# Fitting a minibinder to a bacterial four helix bundle protein

How can one small protein cover a greasy surface while also satisfying the charges around it? The target, a bacterial four helix bundle protein, presents helices lined with tryptophan, methionine, proline and leucine, with arginines toward one end of the site and a glutamate toward the other. Burying nonpolar atoms is favorable, but burying a charge without a partner is costly.

The target sequence, possibly one domain of the protein: MHKYRDLKVWQRAMAFTITIYHESRAWPDSEKFGLISQIRRAATSIPLNIAEGSGSSSNKDFCRFLEIALRSTYEVMTAMDIAHGLEYLSTERTDILLAEADEIAAMIVGLMKSLGWEKAARPA

The starting minibinder, 76 residues long: MESLLEQLIEKALKIFEKVGELSEEKVEKVKALGPLFEFALYVYKQAKAIDDPDVKEGLFKLVQKVLEKIVERADQ

Backbone model:
């Protein structure tokens, strides 16, 4: 069993999630049950699935949870792009947050590869 | 909200403290829940330190959801 708290990706994902809560606090109240709810749910899914997967008895099951965490990372990135387009996030903040999300995604993929995961071959 | 979370934390602690009294089938289920419990405790500590009431409430609700999942899965 892997100790998820020792994983840099979990530490980064947890800090990133808290950052998303702080950033989205300033967004309009009209988004409370819309974009705010959506981005917070996606962000919390990242460290949650890393932690839950680390309790798995097999590397294959751990990777299944990591795939969910990866998709949630991309979901957060999309929500940040939407927030930027709606002018809830500045270009500067969006660039910083997207760079962190990209690094978290890369770390998740790296962890999956270390566990024996093979990327599915799919056309664009 | 804090008193509910403290009660759920105590309930979850008792589940893990009594793992040696469980059937062998349930021991594996409970051990697999350990990382979720550590996650919930960590988020709870972070949330208690946060001044913003909207952020604090959101994180408390996350803790509640995770703790309820732990208790529910431990009973299966």
């Amino acid at each position: 069993m892997h100790k998820y708290r020792d994983l840099k990706v979990w530490q980064r994902a947890m800090a990133f999630t808290i950052t998303i809560y702080h950033e989205s606090r300033a967004w309009p109240d009209s988004e409370k049950f819309g974009l705010i709810s959506q981005i917070r749910r996606a962000a919390t899914s990242i460290p949650l699935n890393i932690a839950e997967g680390s309790g798995s008895s097999s590397n294959k099951d751990f990777c299944r949870f990591l795939e969910i965490a990866l998709r949630s990372t991309y979901e957060v990135m999309t929500a940040m792009d939407i927030a930027h387009g709606l002018e809830y996030l500045s270009t500067e903040r969006t660039d910083i947050l997207l760079a962190e999300a990209d690094e978290i995604a890369a770390m998740i993929v790296g962890l999956m590869k270390s566990l024996g995961w093979e990327k599915a071959a799919r056309p664009a | 909200m804090e008193s509910l979370l403290e009660q759920l934390i105590e309930k979850a602690l008792k589940i893990f403290e009594k793992v040696g009294e469980l059937s062998e089938e349930k021991v594996e289920k409970v051990k697999a829940l350990g990382p979720l419990f550590e996650f919930a405790l960590y988020v709870y500590k972070q949330a208690k330190a946060i001044d913003d009431p909207d952020v604090k409430e959101g994180l408390f609700k996350l803790v509640q959801k995770v703790l309820e999942k732990i208790v529910e899965r431990a009973d299966q």

All structures and changes in binding described here are predicted, not measured. Each step mutates the best design so far, and mutations always refer to the binder.

## Step 1. D52->Y/D54->Y/V55->W

What happens when aromatic rings replace loop residue D52 and helix 3 residues D54 and V55?

Prediction: The variant is less likely to bind than the start, by the model. Binder D52 originally forms a salt bridge with target R25, D54 grazes target R40, and V55 rests against target Y21, H22 and R25. The variant has no reliable placement. Lost charge pairing and added bulk are both plausible causes.

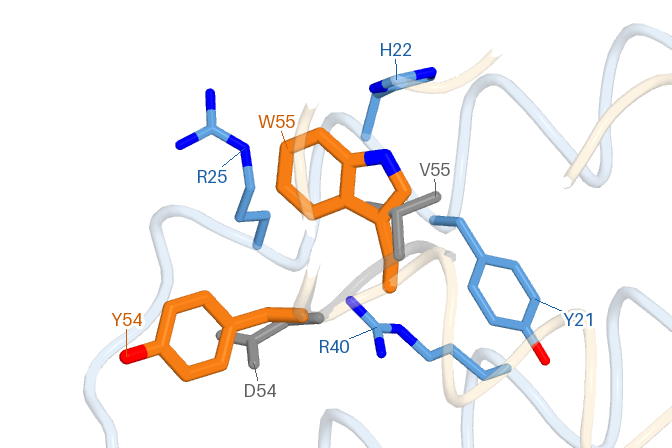
V55->W and D54->Y overlaid on the earlier pose, with old side chains gray, new ones orange, and target Y21, H22, R25 and R40 blue. Here and below, any dashes link polar atoms that lie close in one sampled model; the description keeps to bonds found in a majority of the models.

## Step 2. F39->L/L59->M/R73->I

How does leucine on helix 2 fare alongside methionine and isoleucine on helix 3?

Prediction: The combination underperforms the start in silico. Binder F39 occupies the nonpolar patch of target W10, M14, P47, L48 and A51, while L59 meets target Y21 and R73 pairs with target E52. Isoleucine cannot keep that salt bridge, but with the new pose uncertain, no single mutation can be blamed.

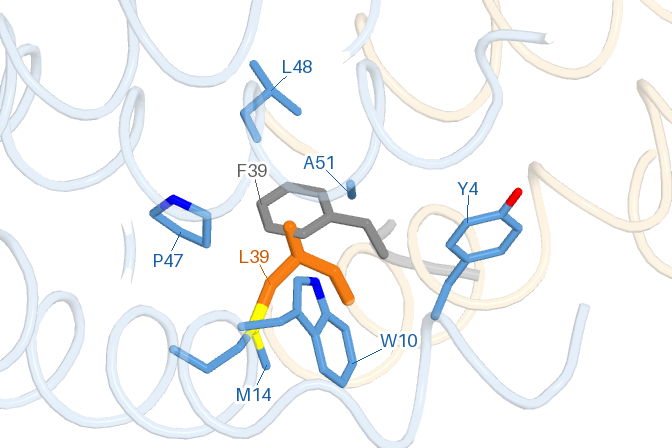
F39->L among target Y4, W10, M14, P47, L48 and A51.

## Step 3. G58->Y

What follows from giving this helix 3 glycine a tyrosine side chain?

Prediction: The mutation is expected to reduce affinity. Binder G58 only brushes target Y21, and the model cannot settle on a complex for the tyrosine version. Glycine may leave clearance between the helices that a large ring takes away.

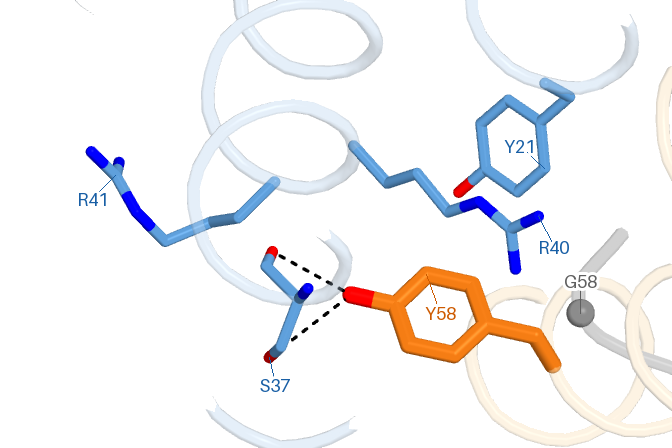
G58->Y near target Y21, S37, R40 and R41.

## Step 4. V55->Y

How does tyrosine compare with valine at position 55 of helix 3?

Prediction: Tyrosine comes out behind in the prediction. The compact valine nestles against target Y21, H22 and R25, whereas the variant finds no dependable fit. Since this mutation stands alone, it suggests that the space among those large target side chains does not suit a ring.

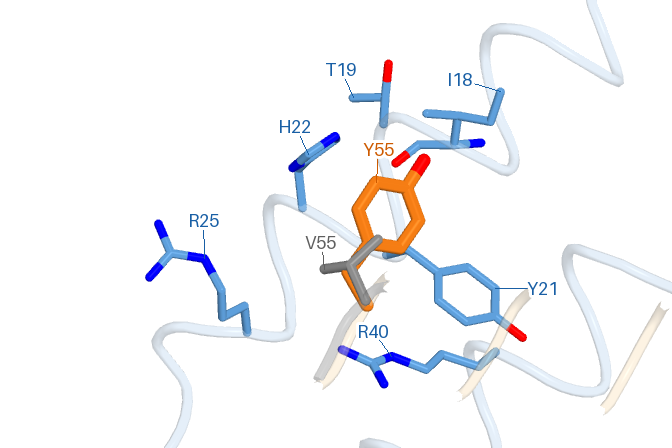
V55->Y overlaid on the earlier pose, beside target I18, Y21, H22 and R25.

## Step 5. L36->N/V55->F/R73->Y

What does an amide on helix 2 do together with two rings on helix 3?

Prediction: By the model, binding is less likely than for the start. Binder L36 lies against target E52, and R73 forms a salt bridge with that same glutamate. The new contacts are uncertain, but tyrosine removes a complementary charge, and phenylalanine may crowd the valine's spot beside target Y21 and H22.

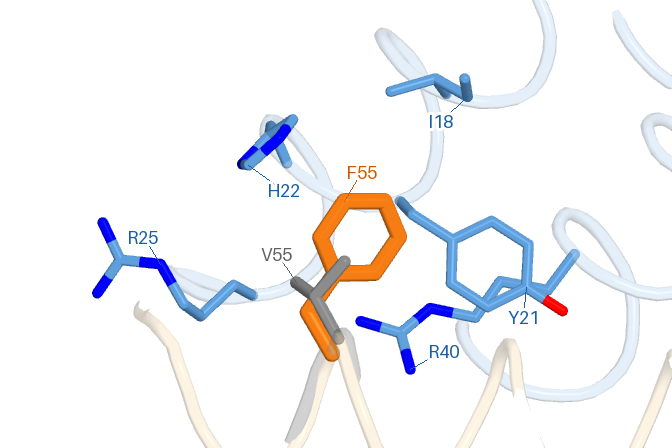
V55->F overlaid on the earlier pose, with target I18, Y21, H22, R25 and R40.

## Step 6. Y42->L/I50->Q/K69->Y

What if helix 2 loses a ring, the following loop gains an amide, and helix 3 gains a ring?

Prediction: This set underperforms in silico. In the start, binder Y42 covers target W10 and M14, I50 skims target H22, and K69 pairs with target E52. No trustworthy pose emerges for the variant. Leucine offers less surface than tyrosine and the lysine's charge is gone, so either loss could contribute.

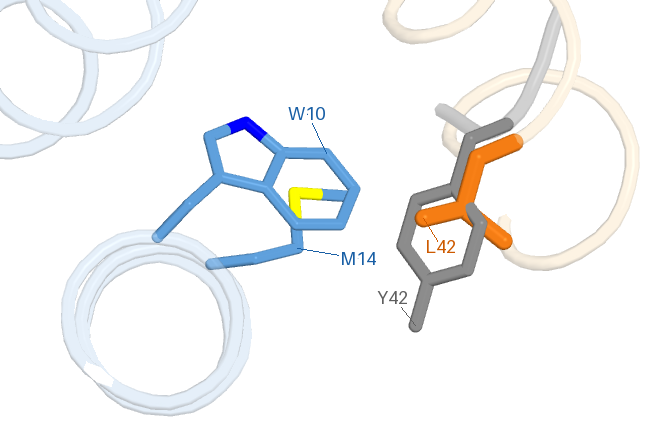
Y42->L beside target W10 and M14.

## Step 7. A32->R/F39->I/D52->P

How does the binder respond to arginine and isoleucine on helix 2, plus proline in the loop?

Prediction: Reduced affinity is expected. Binder A32 has only a glancing contact with target G55, but F39 fills the nonpolar patch and D52 pairs with target R25. The variant's position is unresolved. Proline removes that charge and restricts the backbone, while isoleucine, which branches close to the backbone, may fit the patch poorly.

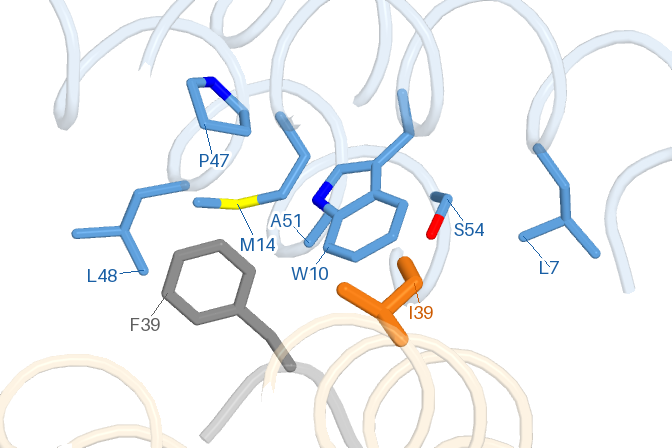
F39->I among target L7, W10, M14, P47, L48, A51 and S54.

## Step 8. L33->S/F39->L/I50->T

What comes of shrinking two side chains on helix 2 and one in the loop?

Prediction: The variant comes out behind the start in the prediction. Binder L33 has no lasting target contact, I50 hardly reaches target H22, and F39 sits in the nonpolar patch. Without a firm new pose, the contacts cannot identify the cause. The polar serine and threonine might weaken the binder's own packing.

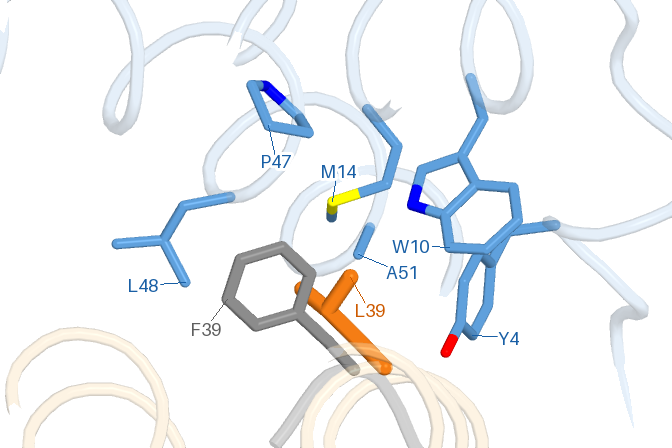
F39->L with target Y4, W10, M14, P47, L48 and A51.

## Step 9. V55->Q

How does a flexible, polar side chain perform at this helix 3 position?

Prediction: Glutamine underperforms valine in silico. The valine's contacts with target Y21, H22 and R25 give way to an ill-defined complex. Glutamine has no ring, yet it is longer than valine, as is every replacement tried here. A preference for a short nonpolar side chain would fit them all.

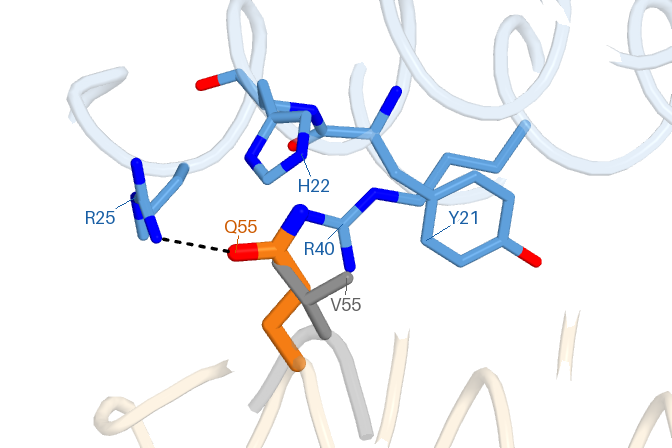
V55->Q near target Y21, H22, R25 and R40.

## Step 10. L36->Y

What does a ring bearing a hydroxyl group do at position 36 of helix 2?

Prediction: It is expected to reduce affinity. The original leucine leans on target E52. Tyrosine could in principle donate a hydrogen bond to that glutamate, but the model gives no convincing arrangement. Its longer, more rigid side chain may be hard to accommodate.

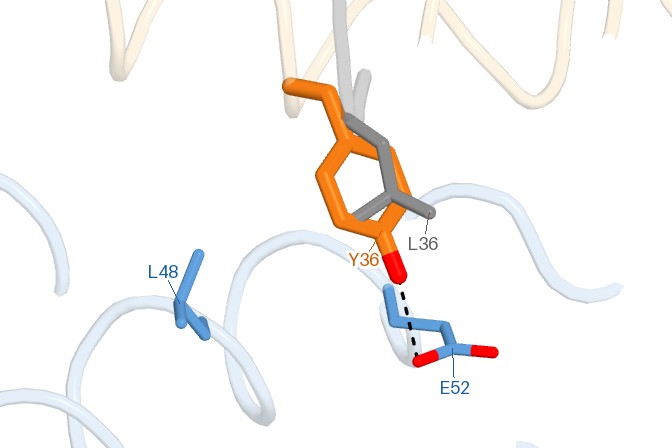
L36->Y beside target L48 and E52.

## Step 11. L36->W

How does tryptophan fare at the same position?

Prediction: It makes binding less likely, by the model, so the start remains the best design so far. Again, no well-defined interface replaces the one in which leucine meets target E52. Together, the tyrosine and tryptophan results suggest that this spot disfavors large aromatic side chains.

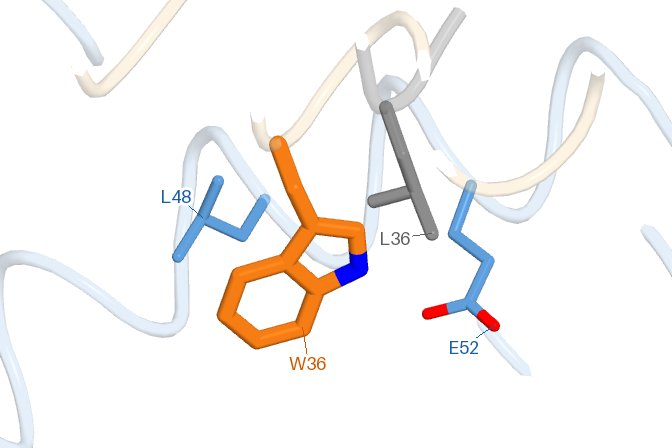
L36->W beside target L48 and E52.

## Step 12. L22->G/D54->E/L62->F

What happens with glycine in a loop, plus a longer acid and a ring on helix 3?

Prediction: The variant far outperforms the start in silico and becomes the best design so far, carrying all three mutations forward. Where binder D54 only grazes target R40, E54 lies against target R25 and forms salt bridges with both R25 and R40. Its extra methylene group plausibly supplies the reach.

Binder F62 keeps the leucine's contact with target T44 and extends to target L48, probably burying more nonpolar surface. Neither leucine nor glycine at binder position 22 holds a target contact, so any effect there is likely indirect. The gain belongs to the set, since none is tested alone.

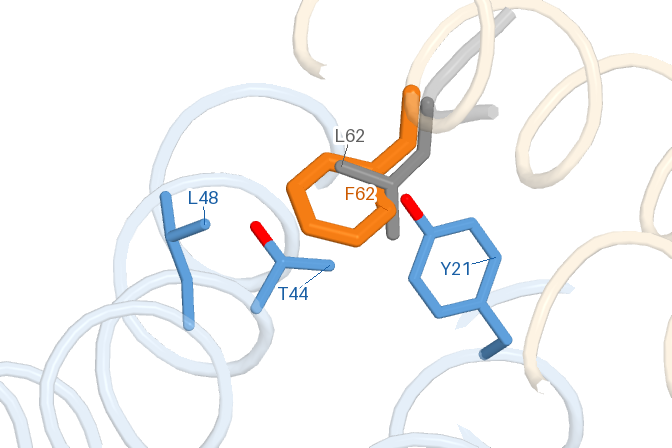
L62->F near target Y21, T44 and L48.

## Step 13. F39->W

What does enlarging the ring at position 39 of helix 2 do to this new design?

Prediction: It is expected to reduce affinity sharply. Binder F39 here contacts target Y4, W10, P47, L48 and A51, with a backbone hydrogen bond to Y4. The tryptophan version cannot be placed with confidence, which suggests that its fused rings are too large for the patch.

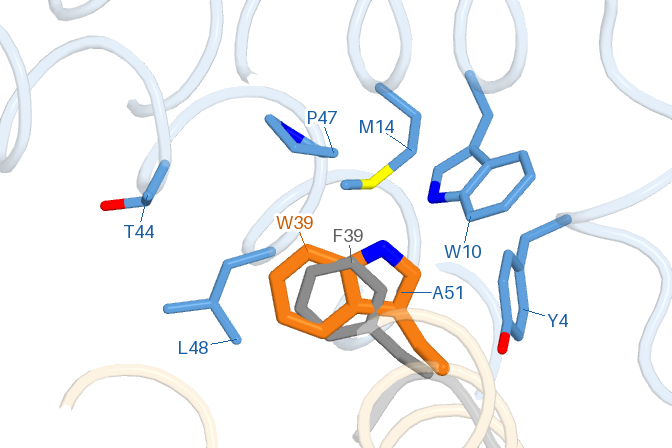
F39->W overlaid on the earlier pose, among target Y4, W10, M14, P47, L48 and A51.

## Step 14. Q46->R/E54->D/F60->Y

How does arginine on helix 2 combine with a shorter acid and an added hydroxyl on helix 3?

Prediction: The set comes out far behind the best design so far in the prediction. Binder Q46 and F60 have no persistent target contacts in that design, whereas E54 bridges target R25 and R40. Shortening the acid is a natural suspect, although the pose is unreliable and the other mutations may contribute.

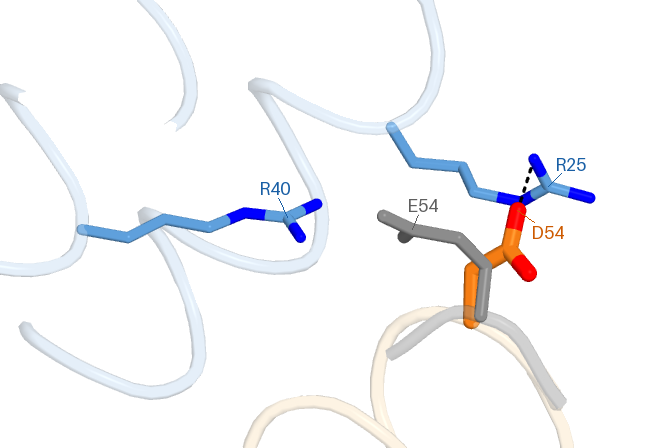
E54->D with target R25 and R40.

## Step 15. F39->I/D52->F/F62->V

What if branched side chains replace rings on helices 2 and 3, while the loop between them gains a ring?

Prediction: The variant is far less likely to bind, by the model. The mutations alter binder F39 in the nonpolar patch, remove D52's charge beside target R25, and trim F62 where it meets target T44 and L48. No clear binding mode remains, perhaps because several separate anchors change at once.

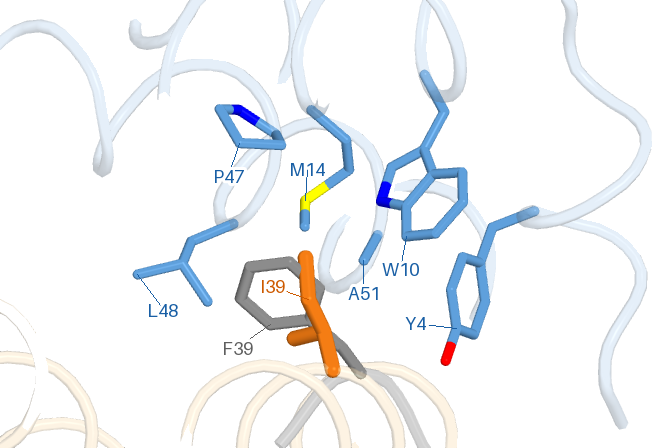
F39->I among target Y4, W10, M14, P47, L48 and A51.

## Step 16. P35->K/Y42->W/L59->M

What results from lysine and tryptophan on helix 2 with methionine on helix 3?

Prediction: The combination underperforms by a wide margin in silico. Beforehand, binder P35 sits against target Y4 and G55, with a backbone hydrogen bond to Y4. Binder Y42 covers target W10 and M14, and L59 meets target Y21. The new geometry is uncertain, but longer or larger side chains could disturb any of these fits.

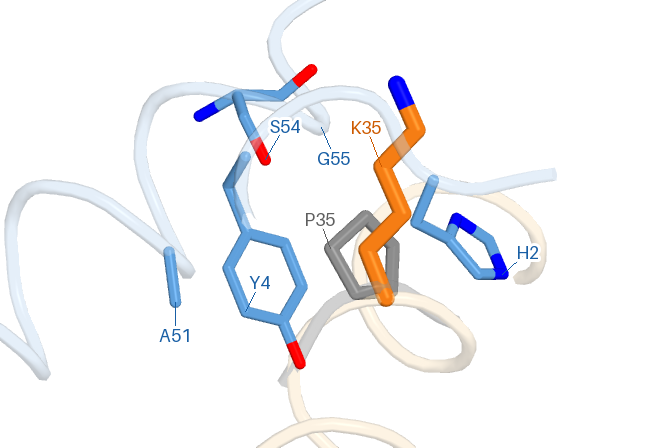
P35->K overlaid on the earlier pose, near target H2, Y4, A51, S54 and G55.

## Step 17. F39->L

How does leucine at position 39 of helix 2 behave as the only mutation?

Prediction: It is expected to enhance affinity greatly, and it joins the step 12 mutations in the best design so far. Binder L39 keeps the contacts with target W10, P47, L48 and A51 and adds M14, while giving up the packing and backbone hydrogen bond with target Y4. Elsewhere, binder P35 gains target A51 and Q46 gains target I18, while E38 loses target Y4 and F62 loses target L48.

Leucine may let helix 2 settle more snugly than either phenylalanine or tryptophan does. The same mutation appears in steps 2 and 8, so those losses probably reflect its companion mutations or the absence of the step 12 changes.

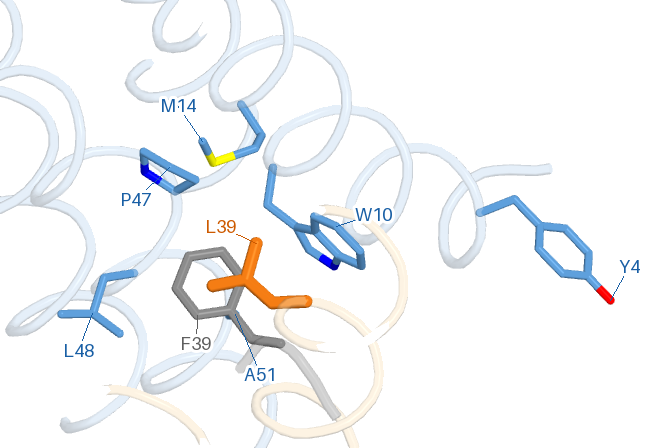
F39->L surrounded by target Y4, W10, M14, P47, L48 and A51.

## Step 18. A32->S/G58->K/F60->E

What is the effect of serine on helix 2 and two new charges on helix 3?

Prediction: The variant comes out far behind the step 17 design in the prediction. Binder A32 and G58 only skim target G55 and Y21, respectively, and F60 has no regular target partner. These contacts explain little, and the new pose is indeterminate. Lysine may crowd position 58, as proposed for tyrosine, or glutamate may disrupt the binder's own nonpolar packing.

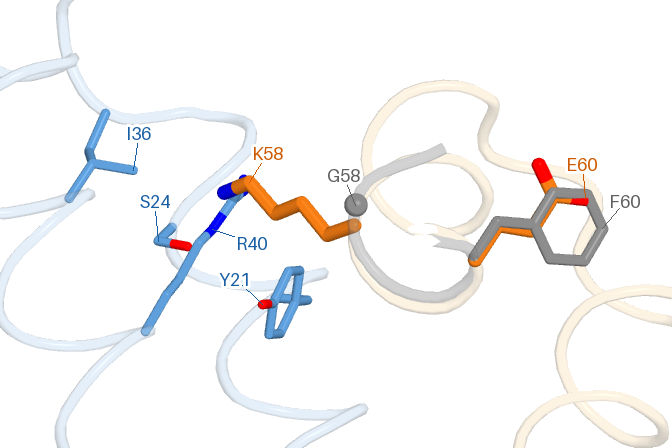
G58->K and F60->E overlaid on the earlier pose, with target Y21, S24, I36 and R40.

## Step 19. K14->E

What does reversing a charge on helix 1 do?

Prediction: The variant performs about the same in silico, and the mutation is not kept. Neither lysine nor glutamate at binder position 14 makes a sustained target contact, which probably explains why the charge matters so little.

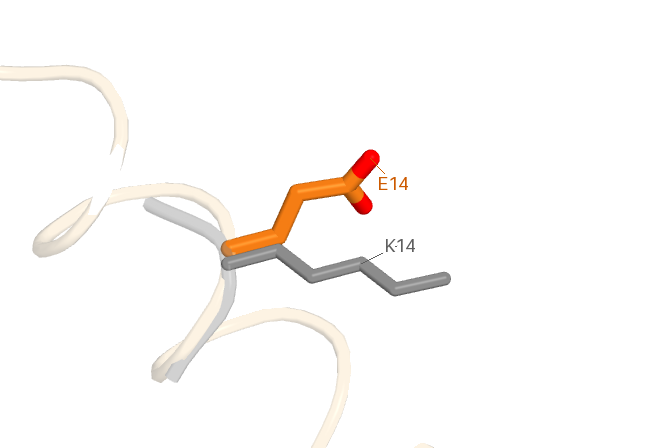
K14->E on the binder, with no target residue close enough to be drawn.

## What this target wants from a binder

The best design overall comes from step 17. It carries L22->G/F39->L/D54->E/L62->F, far outperforms the start in silico, and has a confidently modelled interface.

Its sequence: MESLLEQLIEKALKIFEKVGEGSEEKVEKVKALGPLFELALYVYKQAKAIDDPEVKEGLFKFVQKVLEKIVERADQ

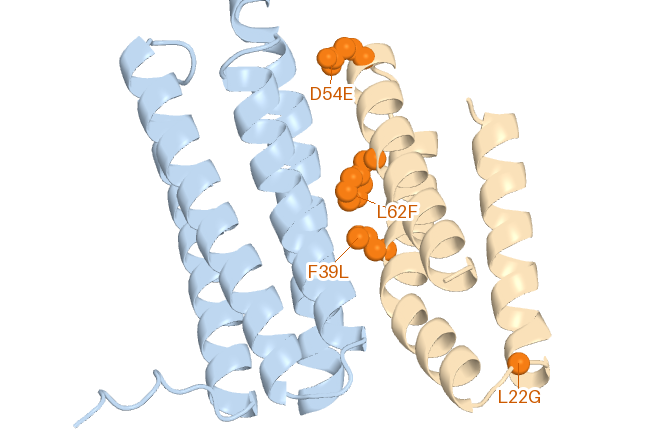
The whole final complex, with the target pale blue, the binder pale orange, and side chains that differ from the start as orange spheres.

The predictions favor a nonpolar center of well-matched size. On helix 2, binder L39 covers target W10, M14, P47, L48 and A51. Around it, binder Y42 meets target W10 and M14, V43 meets target M14, and P35 meets target A51 and G55. On helix 3, the favored design has a compact valine at 55 against target Y21, H22 and R25, leucine at 59 against target I18 and Y21, and phenylalanine at 62 against target M14 and T44.

At the ends of the site, the predictions favor complementary charges. Binder D52 pairs with target R25, E54 reaches target R25 and R40, and K69 and R73 both pair with target E52. Support for these charges and for F62 comes from modelled contacts and grouped mutations, so their individual worth remains open.

The predictions argue most directly against tryptophan at binder position 39, tyrosine or tryptophan at 36, tyrosine or glutamine at 55, and tyrosine at 58. They favor leucine at 36 and 39, small residues at 55 and 58, and charged side chains long enough to reach their partners.